# Fitting a minibinder to a leucine-rich repeat protein

A phenylalanine set in a loop, just beyond a run of small polar residues, is the landmark of this site. The target is a segment of At3g14840, a probable leucine-rich repeat receptor-like serine/threonine-protein kinase from rosids. Every structure and effect described here comes from computation, and none is measured.

Target sequence: MTALTSLSIATNSFSGPIPKELGNLKELTMLAFGSNNFSGTLPPELGNLVKLKELYMDSCRFSGEIPSTFAKLTNMQLL

Starting binder: SNRELIADPREDKNGDVIIIFRKPDGTPFSDEEDAREIFEALRLLQPILSYPPPDMTEEEFIEYFRRQGFFGVKEPIFRIPKKYRKNQ

Predicted structure:
Amino acid sequence: MTALTSLSIATNSFSGPIPKELGNLKELTMLAFGSNNFSGTLPPELGNLVKLKELYMDSCRFSGEIPSTFAKLTNMQLL
Amino acid sequence: SNRELIADPREDKNGDVIIIFRKPDGTPFSDEEDAREIFEALRLLQPILSYPPPDMTEEEFIEYFRRQGFFGVKEPIFRIPKKYRKNQ
Repeated sequence: MTALTSLSIATNSFSGPIPKELGNLKELTMLAFGSNNFSGTLPPELGNLVKLKELYMDSCRFSGEIPSTFAKLTNMQLL
Repeated sequence: SNRELIADPREDKNGDVIIIFRKPDGTPFSDEEDAREIFEALRLLQPILSYPPPDMTEEEFIEYFRRQGFFGVKEPIFRIPKKYRKNQ
């Protein structure tokens, strides 16, 4: 089990889809990947991050709907 | 207690990625379990970072951590050269 609680990769030039493996970082309380060239749909596995309080994903190129699994993110303070 | 980690990867203008790890309480990385936690985080971030190499073992990473002098350091800095990232 990884202890990573805060991850920011925001404001870079990363591209392609968000890896579903980020859903394995179950201790995350903050995840930021905004202001990048990420594209595609958001992986439903991000719904596994049930401790998440902050998610920053603005200014990317995502398409499609927010995954229904995000309903599990009941600790979110920012949407 | 939790072994909490903060990771802050940045891409520089040459395409290299600089990653600073730190603990929220500001304490240094002091033992092999700390290094192991960083290795696990890097493995999970591998799809974004293209690092570590897929065949790197935990023991190899801990030895690297030791050789870099990262034990006792509050903010070890890792540089991932662009050549680990797929380029064409």

The 88-residue binder lays its first strand along the target's opening residues and rests its first helix against a neighbouring hydrophobic patch. Each design is built from, and compared with, the incumbent, the best design so far. Substitutions always refer to the binder.

## Design 1: P9A

Provided P9A is present, the binder's predicted hold on the target tightens greatly. Pro9, in the first strand, touches target Leu7 and Ile9. Alanine gives up those contacts, keeps a backbone hydrogen bond to target Asn12, and adds a main-chain pairing with target Ser8. Proline has no amide hydrogen to donate, so removing it probably lets the strands pair further. This design becomes the incumbent.

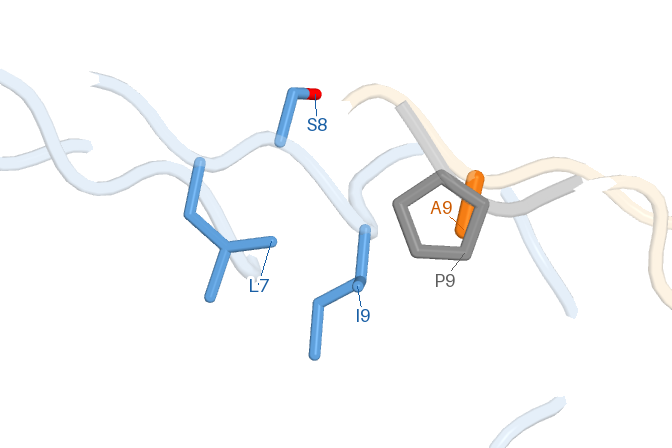
P9A beside target Leu7, Ser8 and Ile9, with the old side chain gray, the new one orange and target residues blue. The close-ups each come from a single predicted structure, whose polar contacts are dashed; the discussion ignores those that don't recur across predictions.

## Design 2: T57S

T57S presumably leaves the binder on par with the incumbent in predicted binding. Neither threonine nor serine at this loop position keeps in contact with the target, so the lost methyl group has little to influence. Thr57 stays.

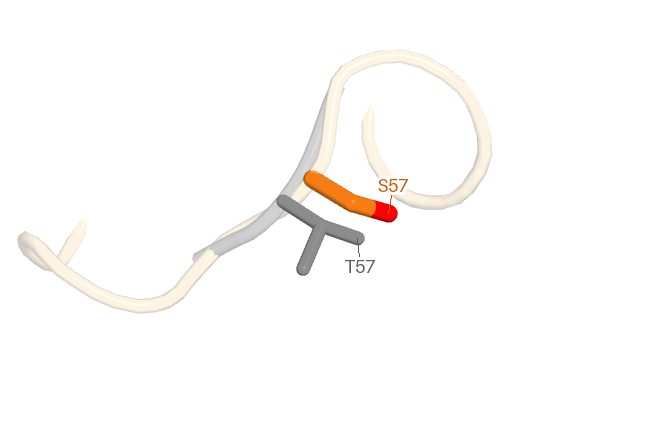
T57S, with no target residue near enough to draw.

## Design 3: E4I + L45E

With E4I + L45E, the result is a far looser predicted binder, which cannot be placed reliably on the target. In the incumbent, strand residue Glu4 lies against target Thr5, and helix residue Leu45 against target Leu7. Forcing a charge onto that hydrophobic surface is a plausible cause, although the pair cannot be separated here. Both are discarded.

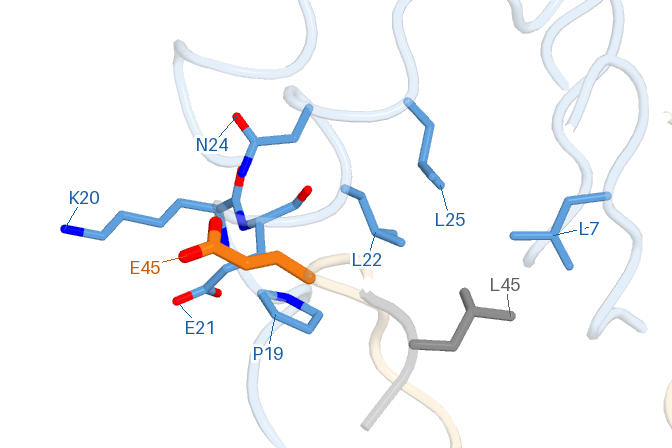
L45E, laid onto the earlier design's pose, with target Leu7, Pro19, Glu21, Leu22 and Leu25 among the residues drawn.

## Design 4: E37Y

For E37Y, the computed change in binding is negligible. Helix residue Glu37 touches target Ala3 and hydrogen-bonds to its backbone, whereas tyrosine keeps only the touch. That bond is apparently dispensable, or the ring compensates for it. Glu37 is retained.

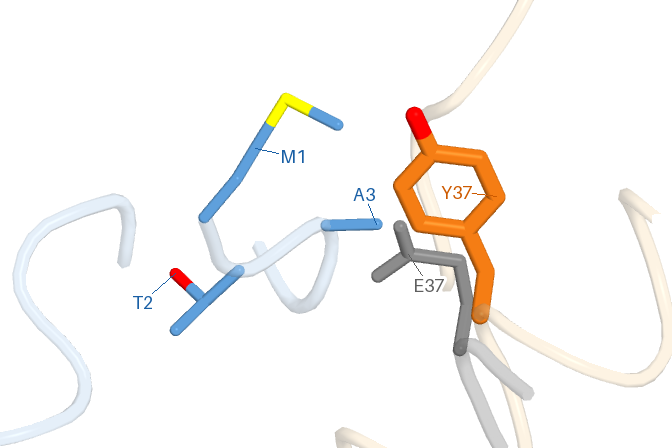
E37Y near target Met1, Thr2 and Ala3.

## Design 5: Q88T

Q88T does essentially nothing to predicted binding. The terminal Gln88 only grazes target Ser15, while threonine pairs with it backbone to backbone. A bond at a mobile chain end may be worth little, and the incumbent stands.

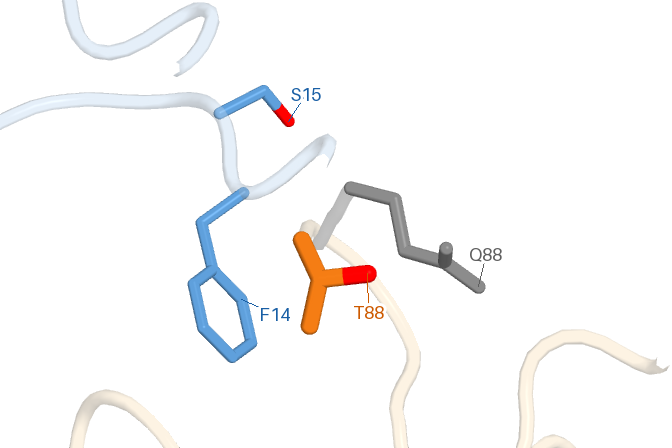
Q88T near target Phe14 and Ser15.

## Design 6: E11A

On this prediction, E11A makes binding weaker. Glu11, in the first strand, rests against target Asn12 and Ser13 and hydrogen-bonds to the Ser13 backbone. Alanine preserves only the main-chain bond to Asn12, suggesting that the glutamate side chain helps secure this loop. Glu11 stays.

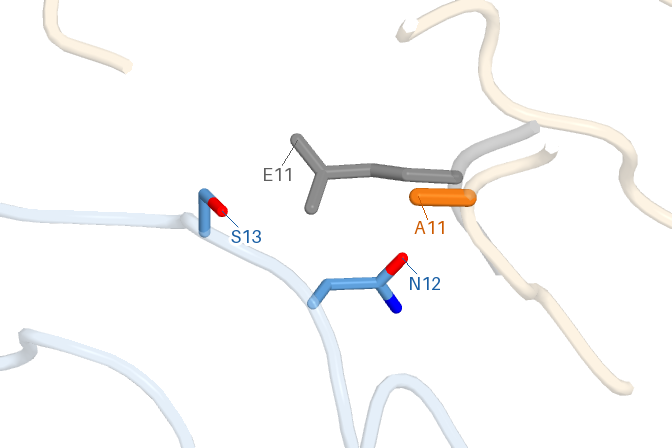
E11A beside target Asn12 and Ser13.

## Design 7: F29I

Given F29I, the modelled hold on the target tightens. Neither residue at this loop position has a lasting target contact. Elsewhere, binder Leu44 trades target Thr2 for Asn24, and binder Ile48 loses target Leu22. These shifts do not explain the gain, which may be indirect. F29I is carried forward.

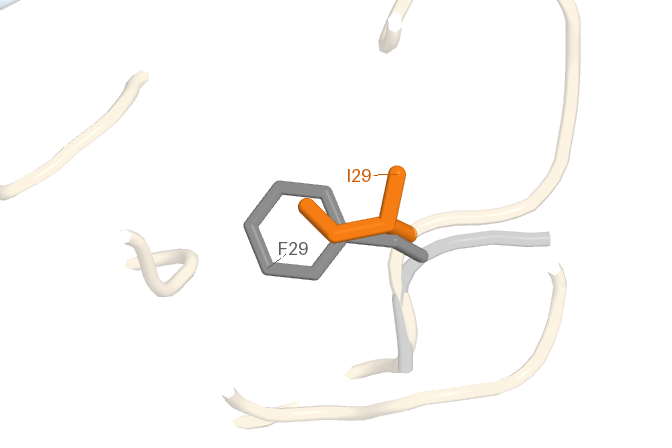
F29I, with no target residue close enough to show.

## Design 8: A9D + E11V

In predicted binding, A9D + E11V makes the binder far inferior to the incumbent. Asp9 still pairs with target Ser8, touches target Ile9, and bonds to target Asn12 through its side chain instead of its backbone. Val11 touches only Asn12, losing glutamate's hydrogen bonds and its contacts with target Ser13 and Phe14. The loss at position 11 echoes E11A, but a carboxylate beside Ile9 may also be costly. Neither is kept.

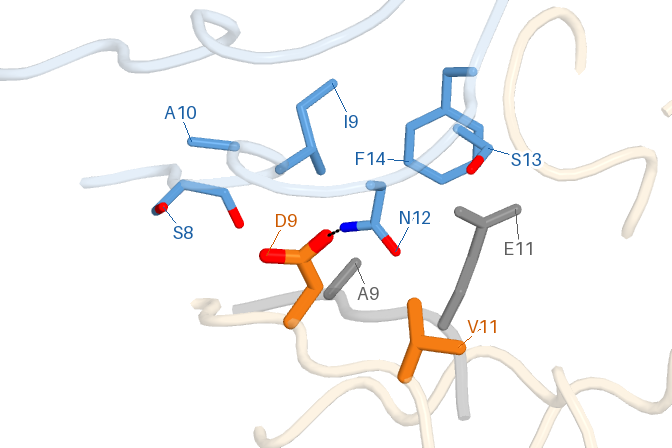
A9D + E11V along target Ser8, Ile9, Ala10, Asn12, Ser13 and Phe14.

## Design 9: I6L

The I6L design is computed to bind about as tightly as the incumbent. Both isomers lie against target Ser6 from the first strand. Nearby, a hydrogen bond to target Thr5 passes from the backbone of binder Leu5 to binder Glu4, and binder Leu44 regains target Thr2. Side-chain branching seems unimportant here, and Ile6 remains.

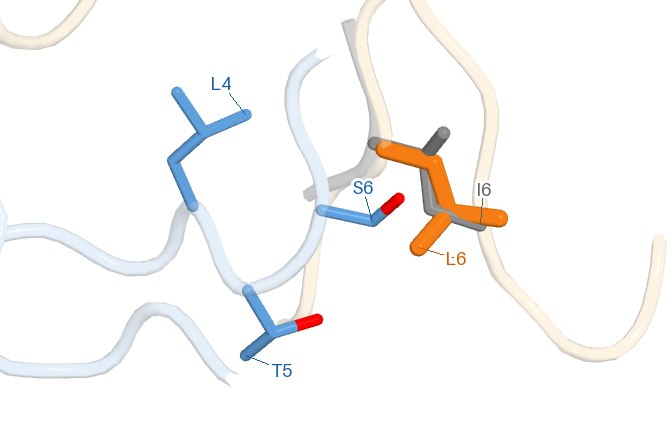
I6L beside target Leu4, Thr5 and Ser6.

## Design 10: E40L + L49D

The expected effect of E40L + L49D is a large decrease in binding. Helix residue Glu40 bonds to the backbone of target Met1 and touches Thr2, while leucine merely brushes Met1. Leu49, on the same helix, grazes target Phe14, but aspartate makes no lasting contact. Binder Glu11, Leu44 and Ile48 also lose contacts. The lost bond or a charge near the aromatic ring could be responsible, and both substitutions are dropped.

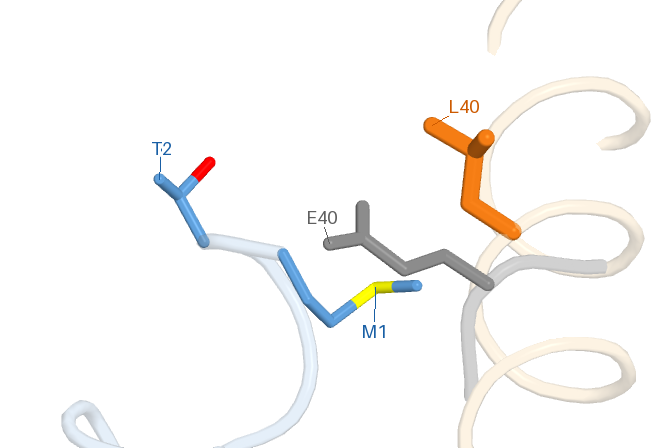
E40L near target Met1 and Thr2.

## Design 11: R10K + L44V

What R10K + L44V does to predicted binding is improve it. In the strand, Arg10 scarcely reaches target Asn12, whereas lysine hydrogen-bonds to the backbone of target Ala10. In the helix, Leu44 meets target Asn24 and Leu25, whereas valine meets Glu21, Leu22 and Leu25. The new bond, a closer fit of the smaller residue, or both may account for the gain. The pair joins the incumbent.

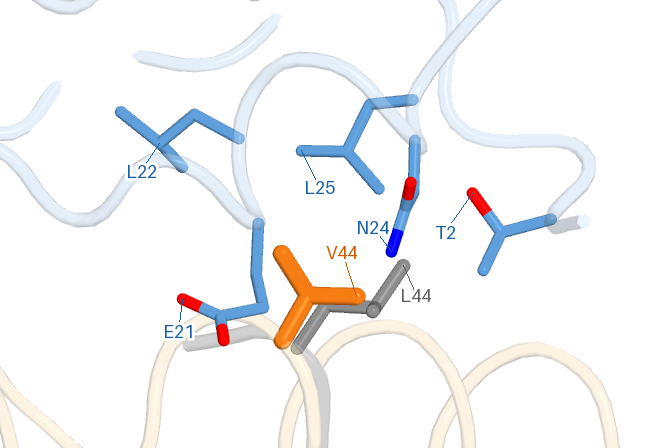
L44V with target Thr2, Glu21, Leu22, Asn24 and Leu25.

## Design 12: E4L

By this calculation, E4L makes binding no different. Glu4 lies against target Thr5, while leucine touches target Glu27 instead, and binder Leu5 loses a backbone bond to Thr5. Tolerance of a hydrophobic residue here points toward L45E as the likelier problem in design 3, though leucine is not isoleucine. Glu4 stays.

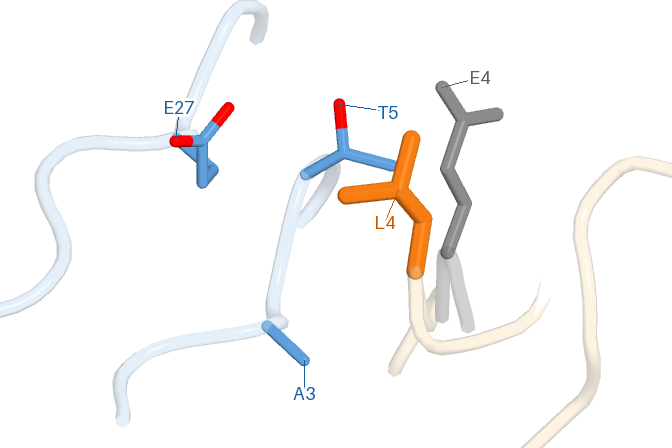
E4L near target Ala3, Thr5 and Glu27.

## Design 13: R85E

With R85E in place, the predicted hold on the target stays about the same. Loop residue Arg85 makes only glancing contact with target Phe14, and glutamate makes none that persists. The position seems too peripheral for charge reversal to matter, and the incumbent is unchanged.

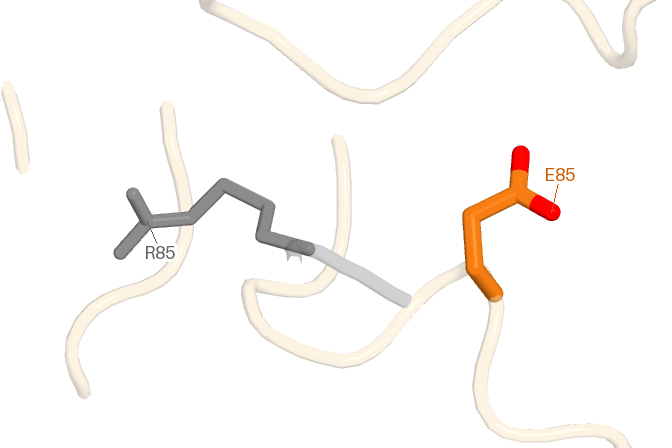
R85E, with the old binder laid onto the new pose and no target residue near enough to draw.

## Design 14: E11L

E11L leaves the binder inferior to the incumbent in modelled binding. Leucine keeps the main-chain bond to target Asn12 and touches Asn12, Ser13 and Phe14, but cannot make glutamate's hydrogen bonds to the Ser13 backbone and side chain. Binder Lys10 also loses its bond to target Ala10, and binder Leu49 its contact with Phe14. Together with the alanine and valine variants, this suggests that bulk cannot replace hydrogen bonding here. Glu11 is kept.

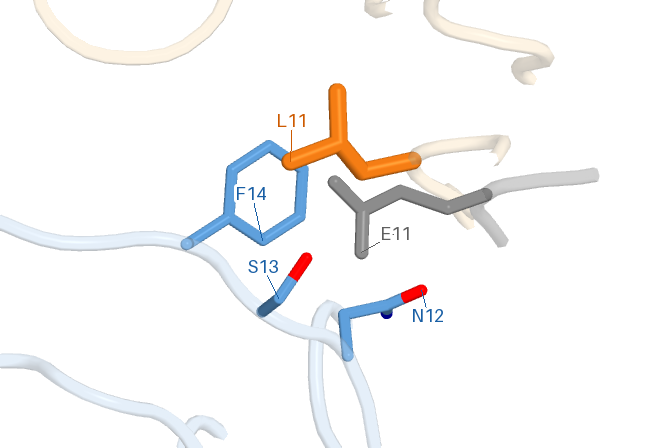
E11L beside target Asn12, Ser13 and Phe14.

## Design 15: E40N + V44A

Combining E40N + V44A yields a tighter predicted binder. Glu40 touches target Thr2, while asparagine only skims Leu25. Ala44 keeps valine's contacts with target Glu21, Leu22 and Leu25 despite its smaller size. The strand also adjusts: binder Arg3 pairs with target Ala3, Glu4 bonds to target Thr5, and Glu11 reaches target Phe14, while a few other contacts lapse. Smaller side chains may let the helix settle better, but neither substitution can be credited alone. Both are carried forward.

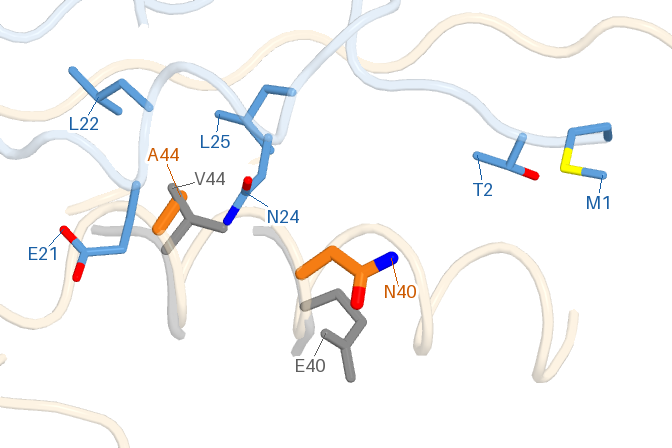
E40N + V44A with target Met1, Thr2, Glu21, Leu22, Asn24 and Leu25.

## Design 16: D34E

For D34E, predicted binding shows no appreciable change. Helix residue Asp34 hydrogen-bonds to target Thr2, whereas the longer glutamate simply rests against it. Binder Glu33 and Glu37 lose contacts with target Met1 and Leu4, respectively, suggesting that this edge of the interface is forgiving. Asp34 stays.

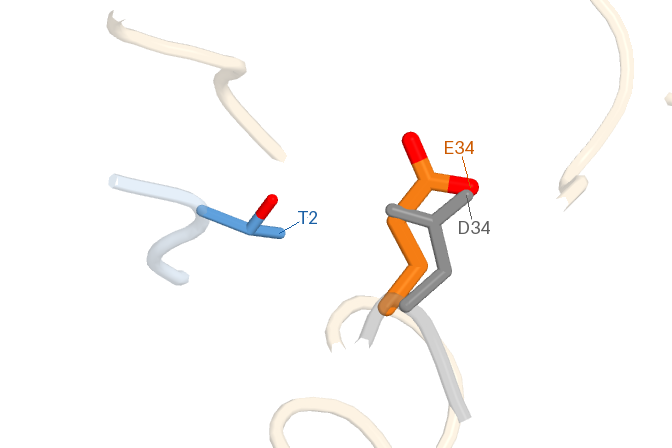
D34E beside target Thr2.

## What the target wants

The best design is design 15, which carries P9A + R10K + F29I + E40N + L44A. It has a confidently modelled interface and is predicted to bind far better than the starting binder.

Final binder: SNRELIADAKEDKNGDVIIIFRKPDGTPISDEEDAREIFNALRALQPILSYPPPDMTEEEFIEYFRRQGFFGVKEPIFRIPKKYRKNQ

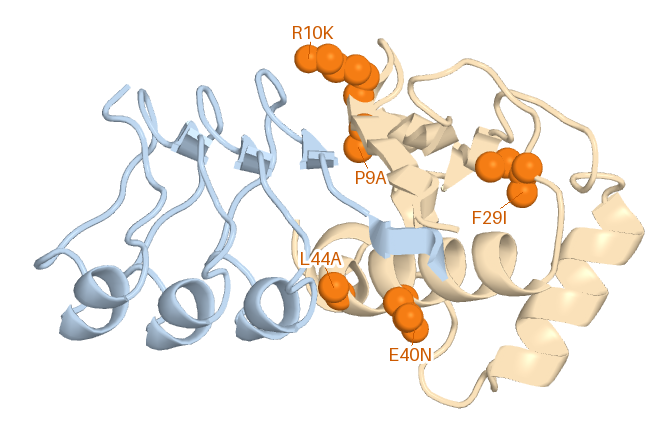
The final complex, with the target pale blue, the binder pale orange and side chains that differ from the start as orange spheres.

The predictions favor an uninterrupted binder strand whose backbone, at positions 3, 5, 7 and 9, pairs with the target from Met1 to Ser8. Position 9 does best with alanine, which is small and has a free amide hydrogen. Position 11 favors glutamate, which can hydrogen-bond to target Ser13. Lys10 and Asn40 each arrive with a partner substitution, so their own worth is uncertain, and the advantage of Ile29 is unexplained.

On the helix, the predictions favor a small residue at 44, facing target Glu21, Leu22 and Leu25. Hydrophobic Leu45 covers target Leu7, Ile9 and Leu22, while Ile48 meets Phe14, Pro19 and Phe38. Positions 4, 6, 34, 37, 57, 85 and 88 tolerate the single substitutions tried. The features to avoid are proline at 9, nonpolar residues at 11 and, on the weaker evidence of paired substitutions, acidic residues at 9, 45 and 49.